# Side-chain swaps in a nanobody against a DUF6883 protein

The surface covered in this work was a helix, a neighbouring strand and their flanking loops on a bacterial DUF6883 domain-containing protein. The binder was a 119-residue nanobody (VHH), numbered sequentially along its chain rather than by an antibody scheme. All structures and effects on binding were computed predictions, not measurements.

Target sequence: MRLPNAERALVDLDKLRDYCLNPAHPRGRHKAQVFASALGITAREAAWLRTAFLHAARAGDATPGAADAHGRRYHLDTSIIRPKGSALVRTTWIVRTGEDFPRLSSCYVL

Starting nanobody: QWQLVESGGGLVQAGGSLRLSCTASGFTISDYFSGWYRQTAGNEREWVAFITIDGETDYADSVKGRFTISRDNAKNTVYLQMNSLKPEDTAVYYCATTYYSGNVLSFYWGQGTPVTVSS

This is the structural model for those sequences.
């Protein structure tokens, strides 16, 4: 299925730079290491990766997940092909209670 | 057949300006995310700028305030205006469109246009 209102999807660039692609982040550093080794994607590529995730959100096939008091979750798996290599990347999204558009919650190489 | 053709590269003195063009054929460039990348010898291609389907733009920190990406839909062309050029901007510049099919995201690349900035 498609993400709800995917054309209004939000990807926070600071979350990508400071968490998912930050090799010094206590919880995100392993994600950052795999992005770098598999795809050559580091914090310098955060803006590109944000664009890639926005494109994938609009065109991709999402899987609905859990819903709770915070909202409804989805994940979307996209193969990303780069000169260094290719990998399957999972993005996770939430449509928060009281909102009607998806926000990127996490991303990682599978 | 899809093609992206870059032009406008060349030799320029530091502080000068160039405008690169990327003309698409076989598809409508405004239907896709487009961007500029550059590559120096022995290094991976680095992102420079992109423009979205809706016309929003973003830039690498190293070029913000000096470079401007734009699109002319009637000419099916994306531009990179490069001002206040520095020797560090010397590279082969590539236009790329993000291609998405079957949950696969990949790049479609032009041939590249070399830019040399002399001190």

On the target, the helical part ran from A47 to A59 and the strand from D77 to R82, bordered by loop residues R44, E45, G60, D61, P83 and K84. The starting nanobody, the first running best, had no reliably predicted position on the target.

## F107W

For the binder in complex with the target, F107W was predicted to reduce affinity relative to the start. The swap enlarged an aromatic ring in CDR3. Neither version docked convincingly, so contacts could not explain the drop, and F107 stayed.

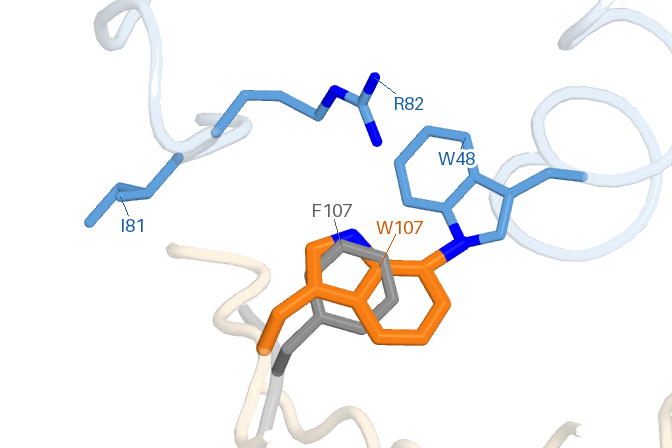
Binder swap F107W, with the old side chain in gray, the new one in orange, and target W48, I81 and R82 in blue. In every panel, a dashed line is a polar contact in that particular model; the text follows the consensus of the predictions, so the two can differ.

## F50I

F50I on the binder: predicted binding down against the running best. A branched aliphatic side chain replaced a flat ring in CDR2. The complex remained unresolved, and the swap was dropped.

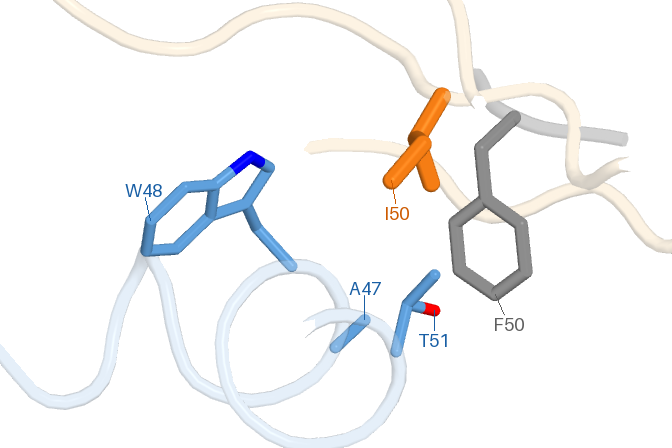
Binder swap F50I with target A47, W48 and T51.

## N103Y

With N103Y in place, modelled binding was weaker than for the running best. Trading a small CDR3 amide for a bulky phenol produced no trustworthy interface to interpret. The starting sequence was retained.

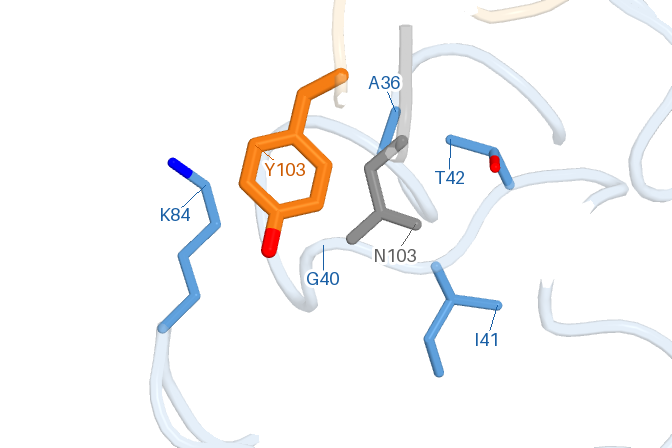
Binder swap N103Y, with the old binder laid onto the new pose, and target A36, G40, I41, T42 and K84.

## S106R

The computed outcome of S106R was a loss of binding relative to the start. The swap added length and positive charge to CDR3, but the binder's placement stayed uncertain. Serine was kept.

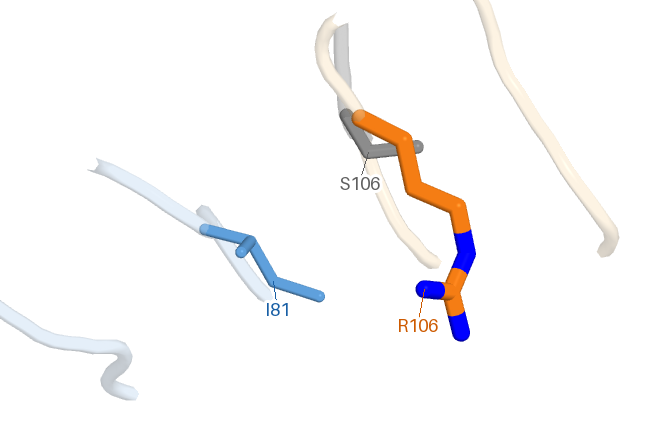
Binder swap S106R with target I81.

## L105I

The L105I variant's predicted binding was far stronger than that of the running best, and a well-defined complex appeared. In CDR3, I105 nestled against target W48, A52 and T78, while its backbone hydrogen-bonded to the backbone of target S79 and I81.

Isoleucine branches closer to the main chain than leucine and favors extended conformations. It may therefore have helped CDR3 pair with the target strand while filling the space beside the helix. This variant became the running best.

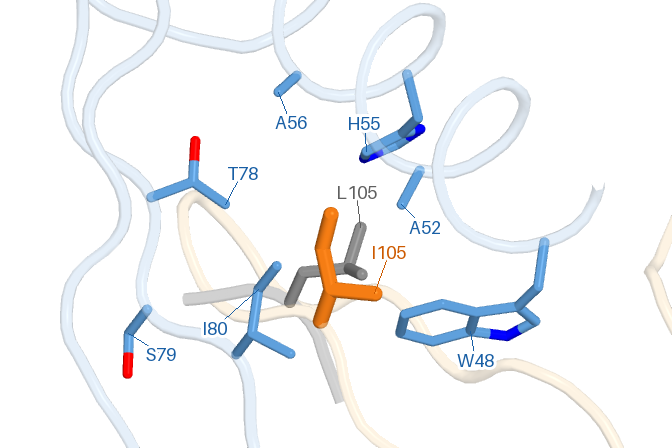
Binder swap L105I with target helix residues W48, A52, H55 and A56 and strand residues T78 to I80.

## T98M and I105L

The binder was changed by T98M and I105L, and a large predicted impairment followed. In CDR3, T98 had touched and hydrogen-bonded to target W48, while I105 had bridged helix and strand. The variant no longer docked reliably. Restoring the starting leucine could have been enough to cause this, so methionine's share was unclear. Neither swap was kept.

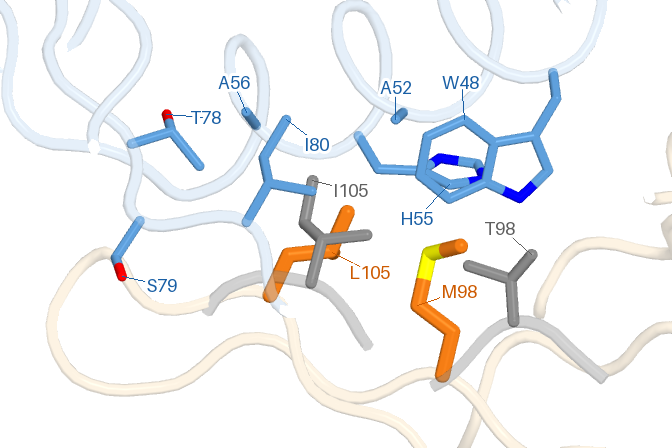
Binder swaps I105L and T98M with target residues including W48, A52, T78 and S79.

## F33Q and N103Q

Together, F33Q and N103Q were predicted to enhance affinity over the running best. In CDR1, F33 had rested against target A47 and W48. Q33 lay against target W48 and T51 and hydrogen-bonded to the W48 backbone, which a phenyl ring cannot do.

In CDR3, Q103 preserved asparagine's hydrogen bonds to the backbone of target D77 and S79 and also reached target G60. Elsewhere, binder W47 and F50 gained contact with target E45, and binder F50 with target W48. Neither swap could be credited separately, and both were carried forward.

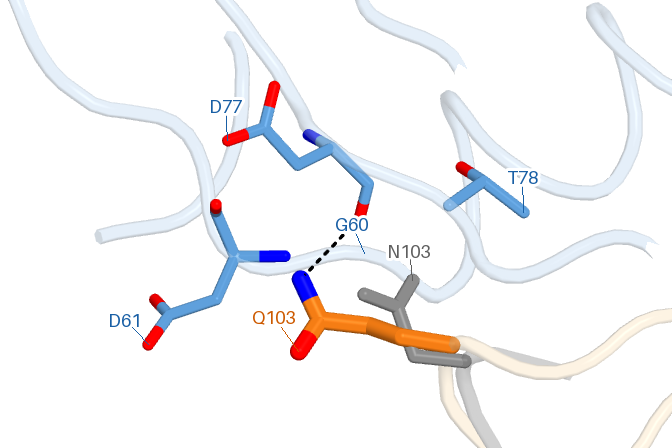
Binder swap N103Q with target G60, D61, D77 and T78.

## T98I

T98I on the binder: computed binding sharply down against the running best. Threonine had both contacted and hydrogen-bonded to target W48, whereas the isoleucine variant had no dependable placement. Isoleucine keeps the branching but is larger and lacks the hydroxyl, suggesting that the hydrogen bond, the small size or both mattered. T98 stayed.

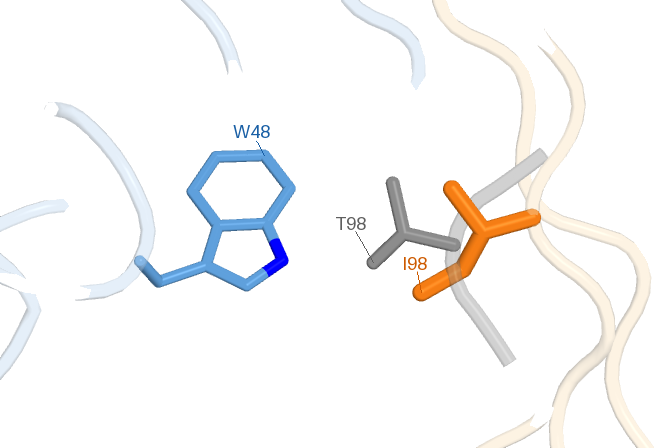
Binder swap T98I with target W48.

## Q33K and V104L

With Q33K and V104L in place, expected binding was much weaker than for the running best. Binder Q33 had engaged target W48 and T51, and V104 in CDR3 had leaned on target I81. After the swaps, the docking became uncertain. A charge against the helix or the loss of strand-favoring valine might have been responsible, and both swaps were discarded.

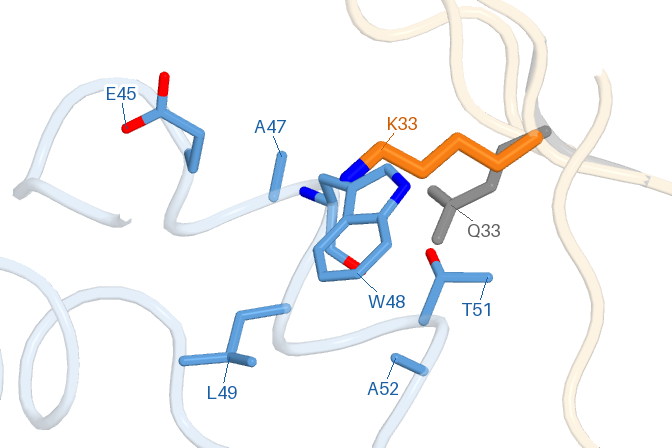
Binder swap Q33K, with the variant laid onto the earlier design's pose, and target residues including E45, W48 and T51.

## D58Y

The predicted outcome of D58Y was a large loss of binding relative to the running best. In CDR2, D58 had sat against target R44, whereas tyrosine only grazed target R50. Binder F50 gained contact with target T51, but binder Q33 lost its hold on target W48, and binder Y37 left target P83. Replacing an acid beside an arginine with a bulky ring plausibly shifted the whole interface. D58 was retained.

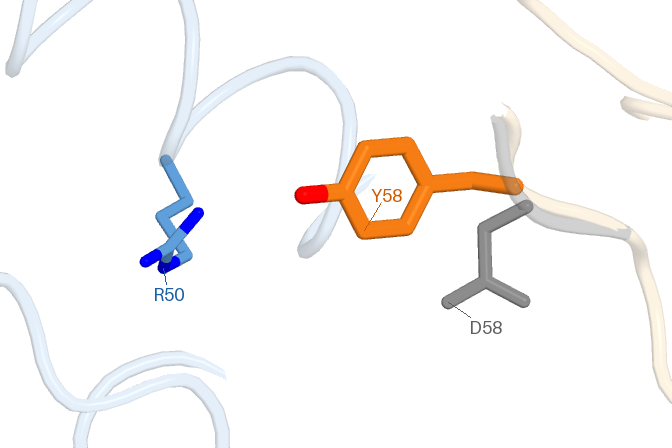
Binder swap D58Y, with the old binder laid onto the new pose, and target R50.

## Q33L

The Q33L variant's modelled binding was far weaker than that of the running best. Leucine still touched target W48 and T51 but could not make glutamine's hydrogen bond to the W48 backbone. Binder Y37 also lost target P83, and binder W47 and F50 lost target E45. Nonpolar contact alone seemed insufficient here, perhaps because the amide helped align the binder on the helix. Q33 stayed.

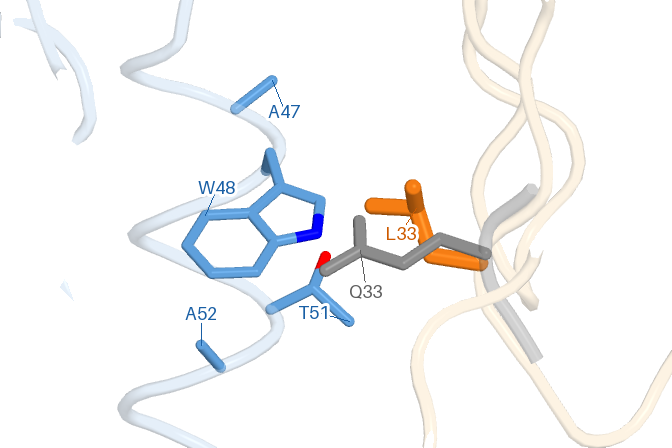
Binder swap Q33L with target A47, W48, T51 and A52.

## T98W

The binder was changed by T98W, and computed binding was severely impaired relative to the running best. Threonine's hydrogen-bonded contact with target W48 gave way to an ill-defined complex. Like methionine and isoleucine, tryptophan added bulk and removed the hydroxyl, consistent with a preference for a small polar residue. The swap was dropped.

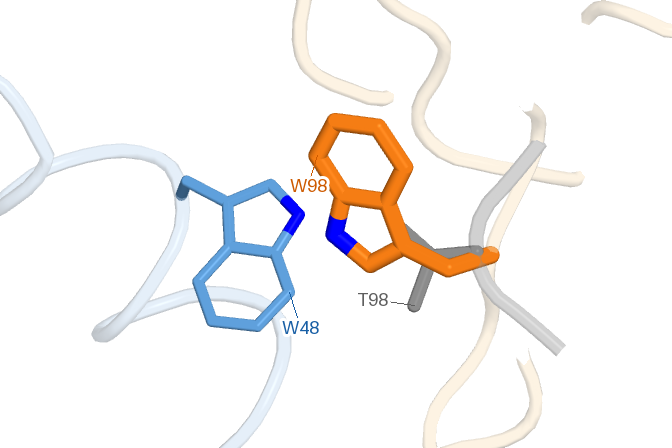
Binder swap T98W, with the variant laid onto the earlier design's pose, and target W48.

## F107N

In the modelled complex, F107N was an affinity-enhancing change over the running best. In CDR3, F107 had contacted target W48, R82 and P83, yet asparagine made no lasting contact with the target. The gains lay elsewhere: binder Y37 hydrogen-bonded to target R82, and binder Y100 met target A56 and G60.

Removing the ring may have let neighbouring residues settle closer. That would fit the earlier decline with the larger tryptophan, although that variant lacked a clear interface. F107N was carried forward.

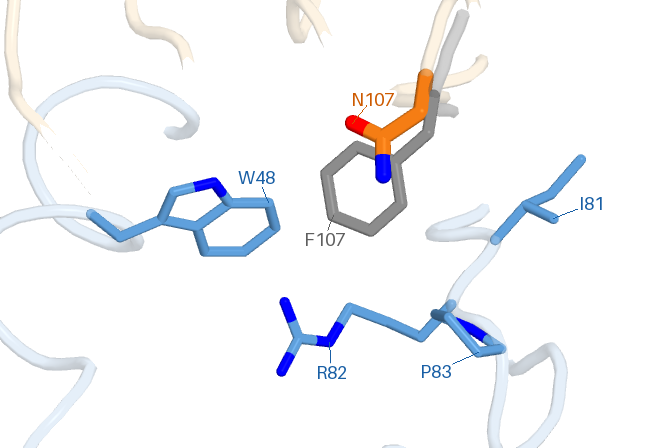
Binder swap F107N with target W48, I81, R82 and P83.

## Y100L

Y100L on the binder: predicted binding far down against the running best. This CDR3 tyrosine had spread across target A56, A59, G60 and T78, and with leucine the binder found no settled position. Such small residues leave a shallow surface, which a broad ring probably covered better. Y100 was kept.

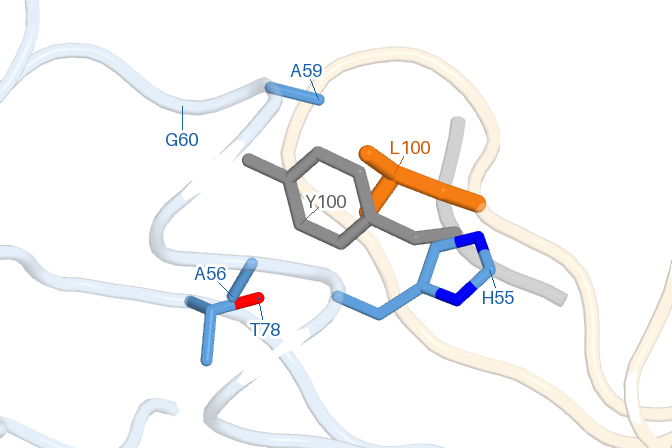
Binder swap Y100L with target H55, A56, A59, G60 and T78.

## Q33L and D54K

With Q33L and D54K in place, computed binding was much weaker than for the running best, and no credible docking remained. Binder Q33 had hydrogen-bonded to the backbone of target W48, while D54 in CDR2 had only brushed target R50. Lysine might have repelled that arginine, but Q33L alone had already been costly, so D54K's role was unresolved. Neither was kept.

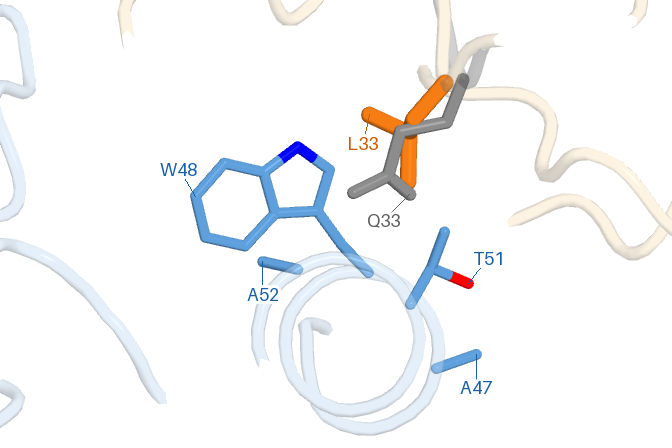
Binder swap Q33L, with the variant laid onto the earlier design's pose, and target A47, W48, T51 and A52.

## F50Y and I105T

The expected outcome of F50Y with I105T was a large loss of binding against the running best. Binder F50 had covered target E45, A47 and W48, and binder I105 had fitted among target W48, A52, T78 and I80. The variant could not be placed reliably.

Both swaps put hydroxyls on nonpolar side chains. Threonine keeps isoleucine's branching but may have underfilled the hydrophobic site, though the two effects could not be separated. Both swaps were dropped.

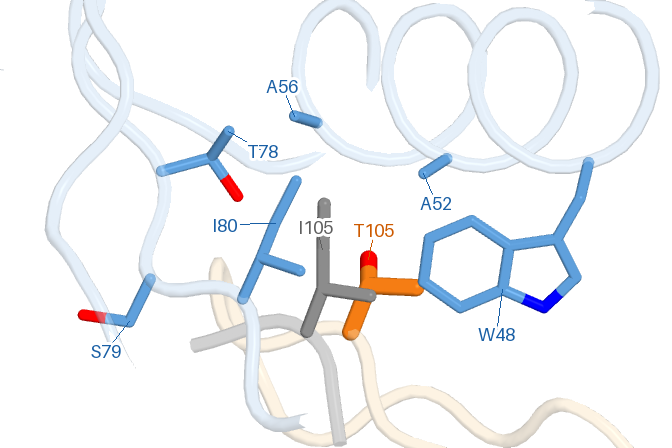
Binder swap I105T with target W48, A52, A56, T78, S79 and I80.

## The resulting design

The overall best carried F33Q, N103Q, L105I and F107N. It was predicted to bind far better than the start, through a confidently modelled interface.

Final nanobody: QWQLVESGGGLVQAGGSLRLSCTASGFTISDYQSGWYRQTAGNEREWVAFITIDGETDYADSVKGRFTISRDNAKNTVYLQMNSLKPEDTAVYYCATTYYSGQVISNYWGQGTPVTVSS

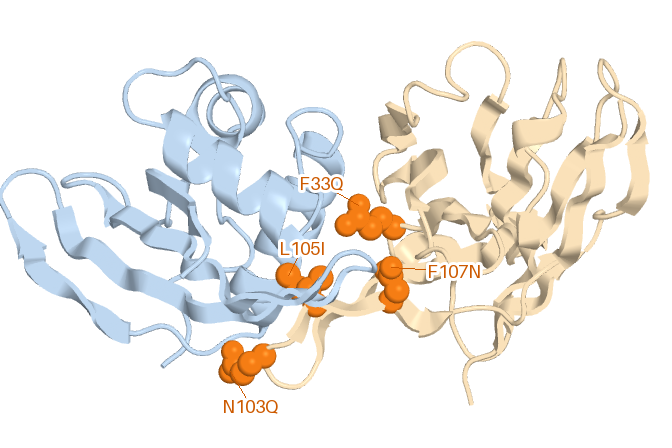
The whole final complex, with the target in pale blue, the binder in pale orange and the side chains that differ from the start as orange spheres.

## What this target wants from a binder

The predictions favored a CDR3 paired with the target strand through the backbones of binder Q103 and I105, with isoleucine's branched, nonpolar side chain lodged between strand and helix. Around target W48, they favored hydrogen-bonding partners: a small threonine at binder position 98 and a glutamine at 33.

At the edges, the preferred design laid the broad ring of binder Y100 over target A56, A59 and G60, and aromatic binder F50 against the helix's other end. Acidic binder D58 and D61 formed salt bridges with target R44, despite the like charge of binder K64 nearby. Framework Y37, never itself swapped, held target R82 and P83.

On the binder, the predictions argued against leucine at 33, 100 or 105, larger hydrophobic residues at 98, and tyrosine in place of the acid at 58. At 107, they favored a small polar residue over an aromatic ring, even though the ring touched the target.